Client: The target is a DUF4232 domain-containing protein from Micromonospora, possibly a single domain of it: MRIILQNRGDQACWLQGYPGVDGLDRAGRTLAHAKRTPHGYLGGIRGDEPARVLLAPGELASALVEALAFRAGDGGACEPYASLLVTAPDETRSVRLRWSTDGCSALEVHPVVAGTTGRSG

My starting nanobody, numbered sequentially along the chain, is: EVQLVESGGGLVQPGGSLRLSCAASGRTSSIYIMAWFRQAPGQEREFVAGIFSIGGATLYADSVRGRFTNSRDNSKNTLYLQMNSLRAEDTAVYYCAASTRTGPFAEGSEDFFDYWGQGTLVTVSS

Folding the sequences together gives this model.
Amino acid sequence: MRIILQNRGDQACWLQGYPGVDGLDRAGRTLAHAKRTPHGYLGGIRGDEPARVLLAPGELASALVEALAFRAGDGGACEPYASLLVTAPDETRSVRLRWSTDGCSALEVHPVVAGTTGRSG
Amino acid sequence: EVQLVESGGGLVQPGGSLRLSCAASGRTSSIYIMAWFRQAPGQEREFVAGIFSIGGATLYADSVRGRFTNSRDNSKNTLYLQMNSLRAEDTAVYYCAASTRTGPFAEGSEDFFDYWGQGTLVTVSS
Repeated sequence: MRIILQNRGDQACWLQGYPGVDGLDRAGRTLAHAKRTPHGYLGGIRGDEPARVLLAPGELASALVEALAFRAGDGGACEPYASLLVTAPDETRSVRLRWSTDGCSALEVHPVVAGTTGRSG
Repeated sequence: EVQLVESGGGLVQPGGSLRLSCAASGRTSSIYIMAWFRQAPGQEREFVAGIFSIGGATLYADSVRGRFTNSRDNSKNTLYLQMNSLRAEDTAVYYCAASTRTGPFAEGSEDFFDYWGQGTLVTVSS
């Protein structure tokens, strides 16, 4: 899943680091806090250090969220997260977003990068 | 409120092209993002393409990147999806969606969108 962020202001802004991401059940209870990892199976950044991302007005940044469709320990079935609670870097306000995939364990989030792919390079 | 009407669906051969239109009416100035979703038989609805009102920035699902182009004519409040190099797996009902919500958007999050069209069928078949 890609999280898309936009500079909706009229001045350039900086983003750096990771969105806050929690996996929630159907009742809205937190099941997991996403582990912050520089890269994973679907992408991320090439190195270990998140770079600053400069966004002009209207420009987009993105981050990838990944999870396993089975329990990490034994590979058994598990109930997918119902939703994610997402907080942009340097913000305190969160939004709840539906999780529509089979991901149910080992929740990870990768750094914010420029553009819409969640990958640098 | 916002109302959305899709058009342009039909039958097309593999490798062919088709252009979908979505006409928006009502309180269209409050729209933050417009998007196309699609649903093949027996499958969940999936995100295809989106366009932001601010700056006109676009985003695409990986399965359509390079083949589909999303665009918007603000003078007509109309969203277009130009579909090229069509494949059998592109067969689906295509839906136009709009949101007035601001904040982080997750690709594939249907709950972000409060306004939906009726859908238009695209069949890619020889």

Where does it sit?

Consultant: Mainly on the target's strands. The binder's CDR3 pairs backbone to backbone with one of them, Phe105 with target Ile4 and Glu107 with target Arg2, and lies against a hydrophobic patch including target Leu5, Val86, Val95 and Leu97. Binder Asp62 and Glu107 form salt bridges with target Arg2, and binder Glu110 with target Arg98. CDR2 covers target Ile4, Gln6 and Leu60, while CDR1 reaches target Gln6 and Arg8. All structures and changes in binding here are predictions, not measurements.

Client: What happens if I mutate the binder's Gly103 to Met, in CDR3?

Consultant: Predicted affinity falls sharply. The glycine only grazes target Ile4 and Arg8, and with methionine the binder has no reliable placement. The loop may need glycine's small size or backbone freedom here.

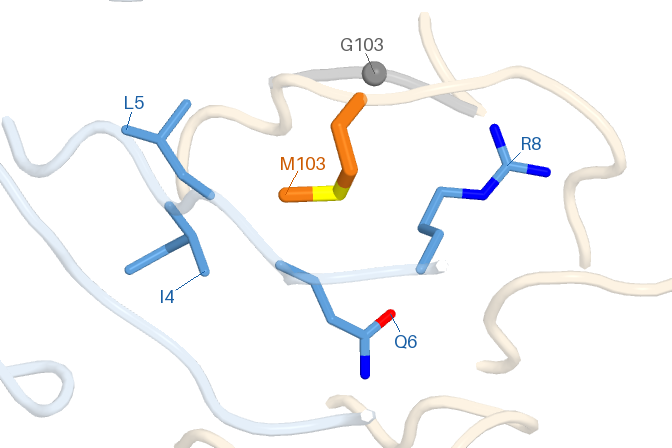
Gly103 to Met near target Ile4, Leu5, Gln6 and Arg8, with the old side chain gray, the new one orange and target residues blue. Only one of the repeated predictions is pictured each time, with dashes for its possible hydrogen bonds; the text follows the consensus of the predictions, so the two can differ.

Client: And Pro104 to His with Gly108 to Leu, in the same loop?

Consultant: That variant ranks far worse. Pro104 rests on target Leu5, Val86 and Val95, while Gly108 brushes target Ser100, and no convincing complex emerges once both change. A polar ring may suit that greasy patch poorly, or leucine may distort the loop.

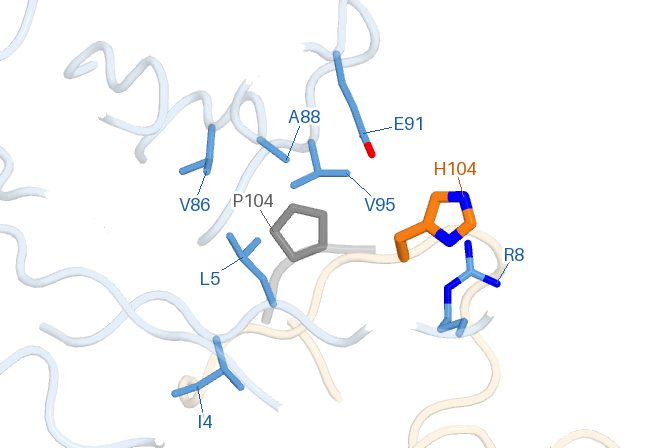
Pro104 to His, overlaid on the earlier pose, with target Leu5, Val86 and Val95 among its neighbors.

Client: In CDR2, what about Ile54 to Val and Leu59 to Asn?

Consultant: Predicted binding is greatly reduced. Ile54 lies against target Gln6 and Arg8, its backbone hydrogen-bonding to the glutamine, and Leu59 covers target Ile4 and Thr116. The variant's position is uncertain. Both mutations remove hydrophobic surface, a plausible cause, though their shares can't be separated.

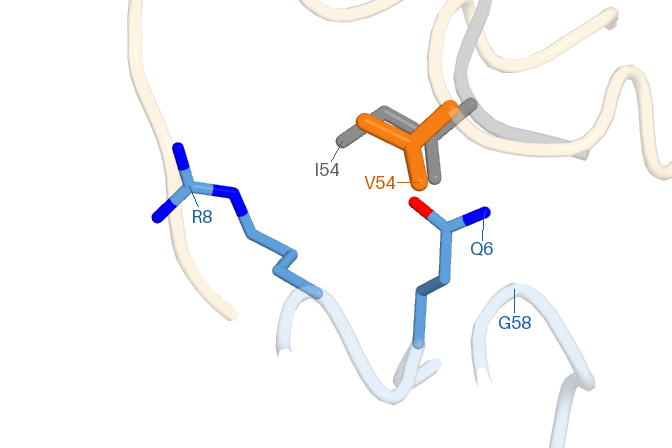
Ile54 to Val beside target Gln6, Arg8 and Gly58.

Client: How does Asp111 to Trp in CDR3 fare?

Consultant: It is computed to be strongly unfavorable. The aspartate sits against target Arg98, whereas tryptophan yields no dependable docking. Indole rings can stack on arginine, but this spot probably lacks the room.

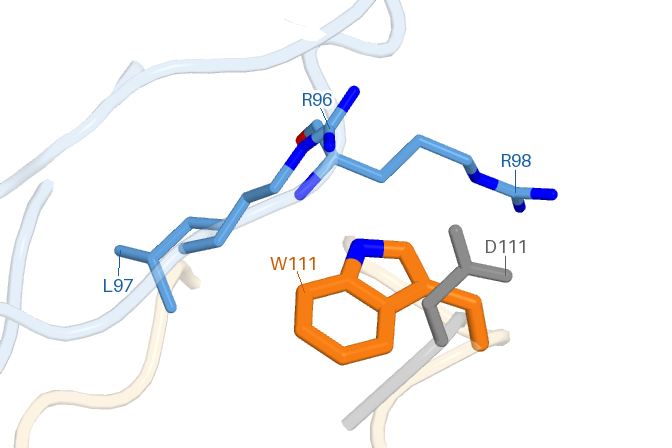
Asp111 to Trp beside target Arg96, Leu97 and Arg98.

Client: What does Tyr32 to His do in CDR1?

Consultant: Predicted binding is essentially unchanged. Tyrosine hydrogen-bonds to target Gln6 and leans on target Arg8; histidine keeps that packing and moves its hydrogen bond to the arginine. It looks like an even trade, so the start remains the best design so far.

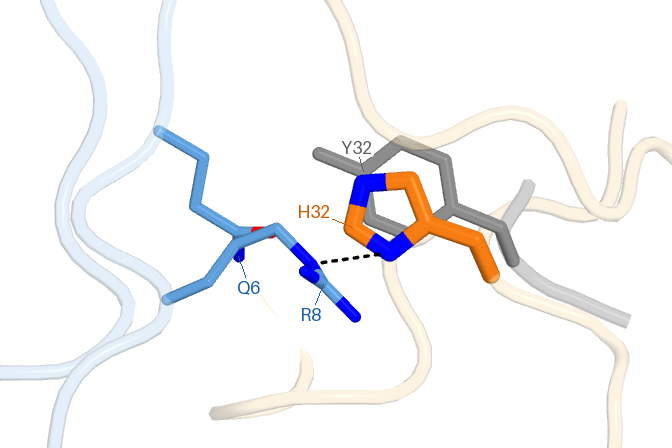
Tyr32 to His near target Gln6 and Arg8.

Client: And Asp114 to Asn, toward the end of CDR3?

Consultant: It ranks worse. Asp114 has no lasting contact with the target, yet with asparagine the binding mode becomes unclear. The contacts don't explain this; the charge may help shape the binder's own loop.

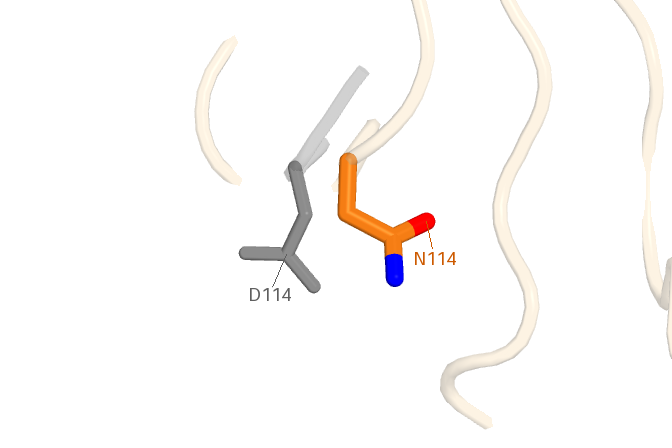
Asp114 to Asn, with no target residue close enough to draw.

Client: What about Gly108 to Pro by itself?

Consultant: Predicted affinity falls. The glycine's slight touch on target Ser100 gives way to a complex that can't be modelled with confidence. Proline restricts the backbone, which may disturb the strand pairing of neighboring binder Glu107.

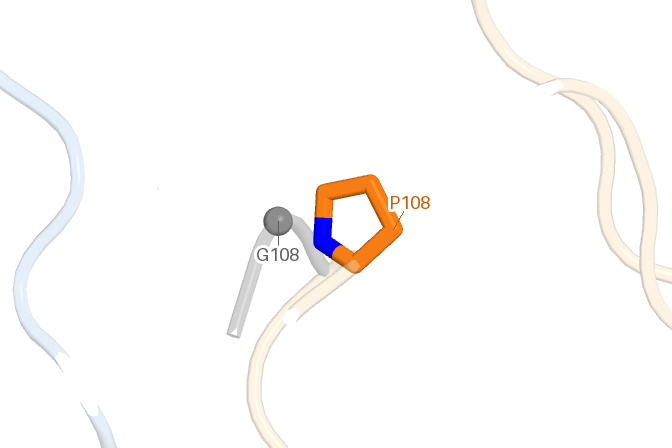
Gly108 to Pro, with no target residue within drawing range.

Client: Suppose I combine Leu59 to Ser with Glu107 to Tyr.

Consultant: The pair is computed to be highly unfavorable, with no settled orientation on the target. Serine is too small to replace leucine over target Ile4 and Thr116. Tyrosine could in principle keep the backbone bond to target Arg2, but cannot form the salt bridge. Either loss might be responsible.

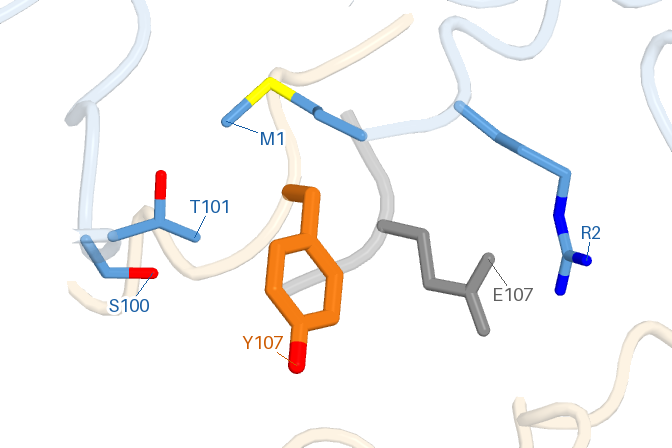
Glu107 to Tyr, overlaid on the earlier pose, near target Met1, Arg2, Ser100 and Thr101.

Client: How about Tyr32 to Gln with Thr58 to His?

Consultant: This ranks about level with the start and isn't carried forward. Gln32 hydrogen-bonds to target Arg8, giving up tyrosine's packing there and its bond to target Gln6. In CDR2, His58 skims target Leu60 and Thr116 just as threonine does. Both positions appear to have some latitude.

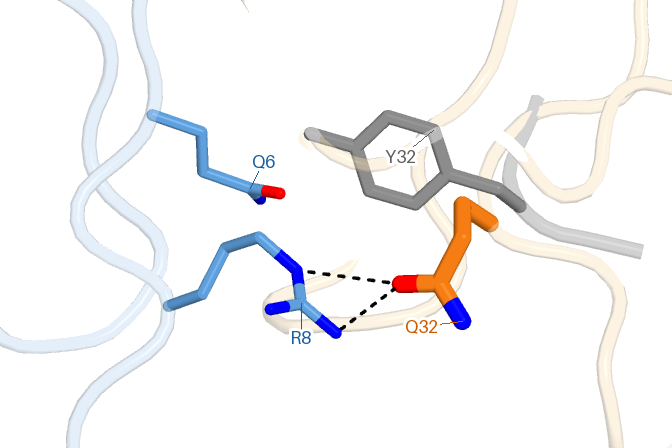
Tyr32 to Gln near target Gln6 and Arg8.

Client: And Ile54 to Tyr together with Pro104 to Tyr?

Consultant: Predicted binding is reduced. Tyr54 keeps the backbone bond to target Gln6 and the contact with Arg8, stops packing on Gln6, and reaches target Pro57, Gly58 and the Gly9 backbone. Tyr104 keeps proline's partners, adds target Thr87 and Ala88, and hydrogen-bonds to target Glu91 and the Ala88 backbone. These added contacts don't account for the decline, though losing proline's rigidity could carry a cost.

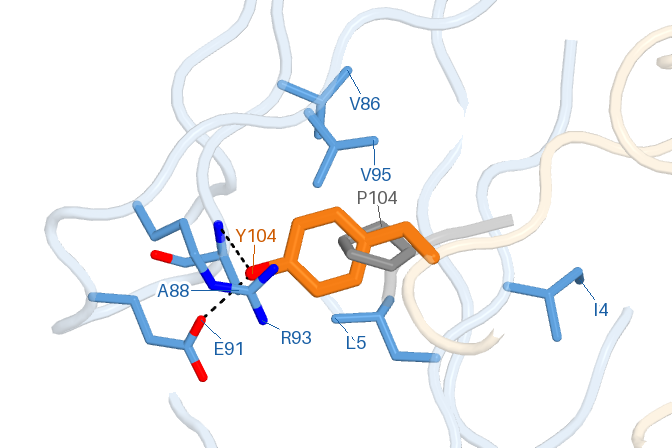
Pro104 to Tyr among target residues including Leu5, Val86, Ala88, Glu91 and Val95.

Client: What do Ala106 to Leu and Asp111 to Asn do in CDR3?

Consultant: Predicted affinity rises, making this the best design so far. Leu106 retains alanine's contacts with target Met1 and Leu97 and extends to target Leu84. Asn111 still lies against target Arg98, but also meets target Leu97 and hydrogen-bonds to the backbone of target Arg96 and Arg98. Elsewhere, binder Glu44 gains a salt bridge to target Arg98, binder Pro104 meets target Ala88, and binder Ser109 meets target Leu97.

Leucine plausibly fills the hydrophobic patch better, while asparagine's amide can donate hydrogen bonds that aspartate cannot, without tryptophan's bulk. Neither mutation can be credited alone.

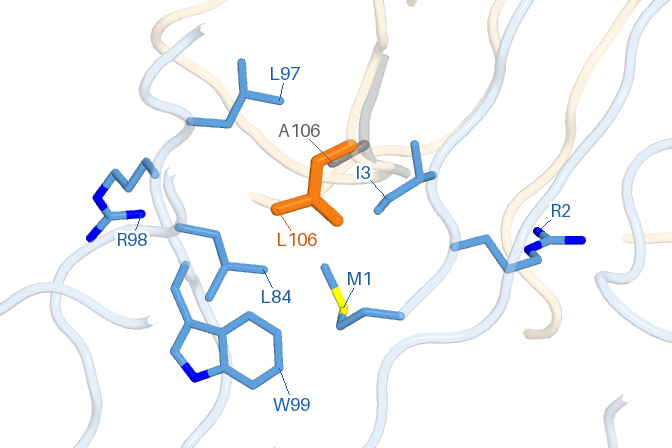
Ala106 to Leu among target residues including Met1, Leu84 and Leu97.

Client: On top of those, what about Ile33 to Phe in CDR1?

Consultant: It ranks better and joins Leu106 and Asn111 in the best design so far. Neither side chain touches the target consistently, and binder Pro104 loses its contact with target Ala88. The interface offers no explanation; phenylalanine may support the loops from within.

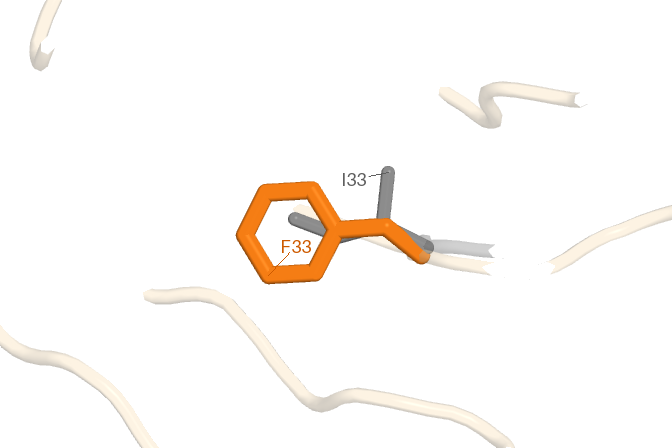
Ile33 to Phe, with no target residue near enough to show.

Client: From there, Phe52 to Lys with Ala57 to Leu?

Consultant: Predicted affinity falls steeply, and no trustworthy arrangement emerges. In CDR2, Phe52 spreads over target Ile4, Gln6 and Leu60, and Ala57 also touches that leucine. Lysine would put a charge on a largely nonpolar surface, and Leu57 may crowd it.

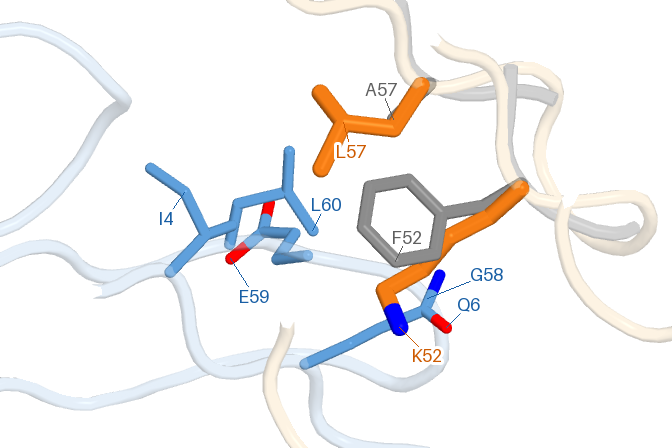
Phe52 to Lys and Ala57 to Leu, overlaid on the earlier pose, near target Ile4, Gln6 and Leu60.

Client: What about Phe112 to Trp in CDR3?

Consultant: It ranks far worse. Both rings rest on target Leu97, so the contacts don't reveal why. Perhaps the larger one fits poorly within the binder and shifts the loop.

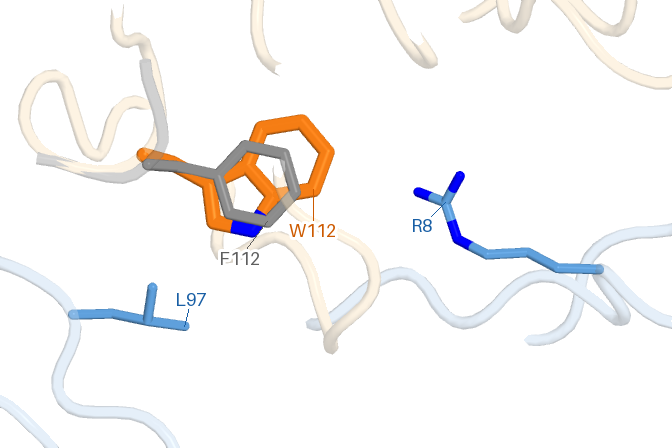
Phe112 to Trp with target Arg8 and Leu97.

Client: And Leu59 to Gln with Leu106 to Ile?

Consultant: Predicted binding is much reduced, and the placement becomes doubtful. Leu59 covers target Ile4 and Thr116, and Leu106 sits on target Leu84 and Leu97. Isoleucine branches nearer the backbone and may fit differently. However, every polar replacement of Leu59 so far accompanies a large drop, which casts suspicion on glutamine, although each comes with another mutation.

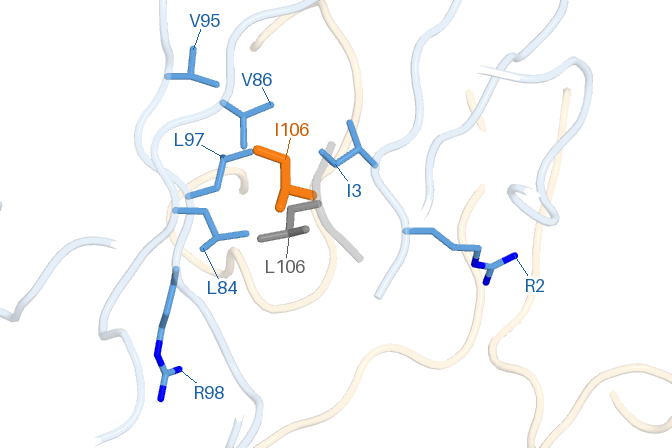
Leu106 to Ile, overlaid on the earlier pose, among target residues including Leu84 and Leu97.

Client: How do Thr58 to Asp and Gly108 to Ala fare?

Consultant: They are computed to be very unfavorable, leaving no credible binding geometry. Thr58 only brushes target Leu60 and Thr116, and Gly108 target Met1 and Ser100. Given the proline result, the loop may need a backbone shape that glycine adopts most easily. But tolerance of histidine at binder position 58 doesn't guarantee tolerance of a negative charge.

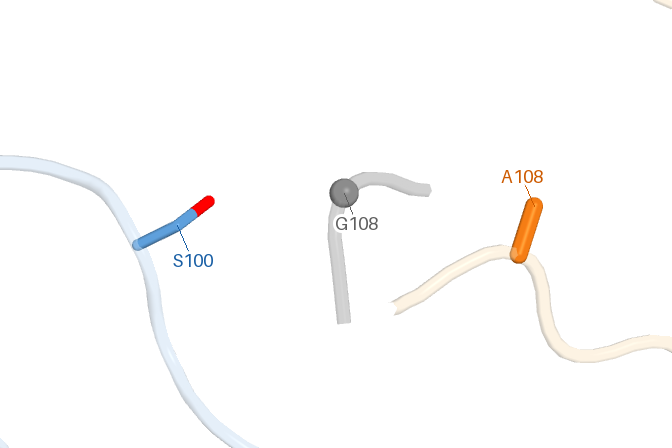
Gly108 to Ala near target Ser100.

Client: What about Tyr32 to Gln with Phe52 to Trp?

Consultant: Predicted binding is improved, and both mutations are kept. In the design they modify, Tyr32 has no persistent target contact, whereas Gln32 hydrogen-bonds to target Arg8. Trp52 covers the same target Ile4, Gln6 and Leu60 as phenylalanine, with a broader ring. Gln32 brings no gain in its earlier pairing, which hints at tryptophan, but the background differs and neither is isolated.

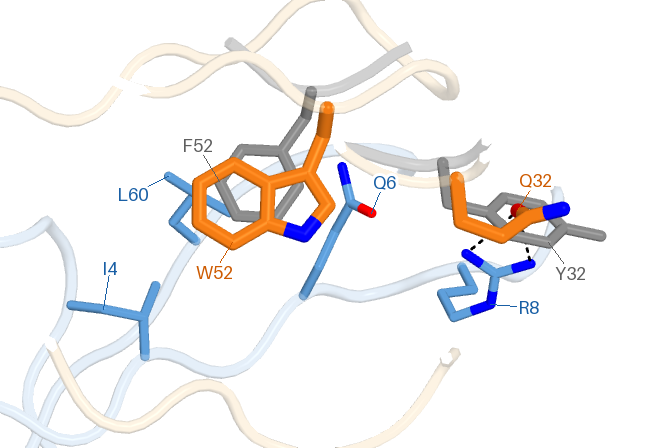
Phe52 to Trp and Tyr32 to Gln with target Ile4, Gln6, Arg8 and Leu60.

Client: Which design is best overall?

Consultant: That one, with Gln32, Phe33, Trp52, Leu106 and Asn111. It ranks far better than the start, and its interface is predicted with confidence: EVQLVESGGGLVQPGGSLRLSCAASGRTSSIQFMAWFRQAPGQEREFVAGIWSIGGATLYADSVRGRFTNSRDNSKNTLYLQMNSLRAEDTAVYYCAASTRTGPFLEGSENFFDYWGQGTLVTVSS

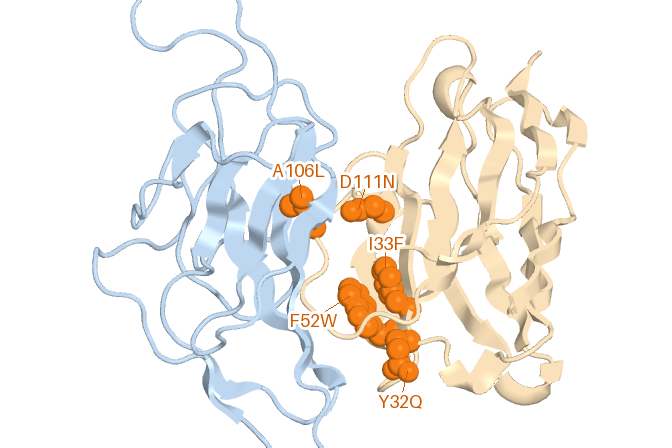
The final complex, with the target pale blue, the binder pale orange and side chains that differ from the start as orange spheres.

Client: So what does this target want from a binder?

Consultant: The predictions favor a CDR3 that pairs with the target's strand through binder Phe105 and Glu107, and sets Pro104 and Leu106 on the hydrophobic patch of target Leu5, Leu84, Val86, Val95 and Leu97. Acidic side chains at binder positions 107 and 110 meet target Arg2 and Arg98, and a compact amide at 111 bonds to the target backbone.

In CDR2, they favor an aromatic at 52, isoleucine at 54 and leucine at 59, covering the surface around target Ile4, Gln6 and Leu60. In CDR1, glutamine at 32 reaches target Arg8, though that position is permissive, and phenylalanine at 33 seems to help indirectly.

They argue against replacing binder Gly103, Gly108 or Asp114, however little these touch the target, and against tryptophan at binder positions 111 or 112. Polar or charged side chains at binder positions 52 and 59 also look risky, though that evidence comes only from paired mutations.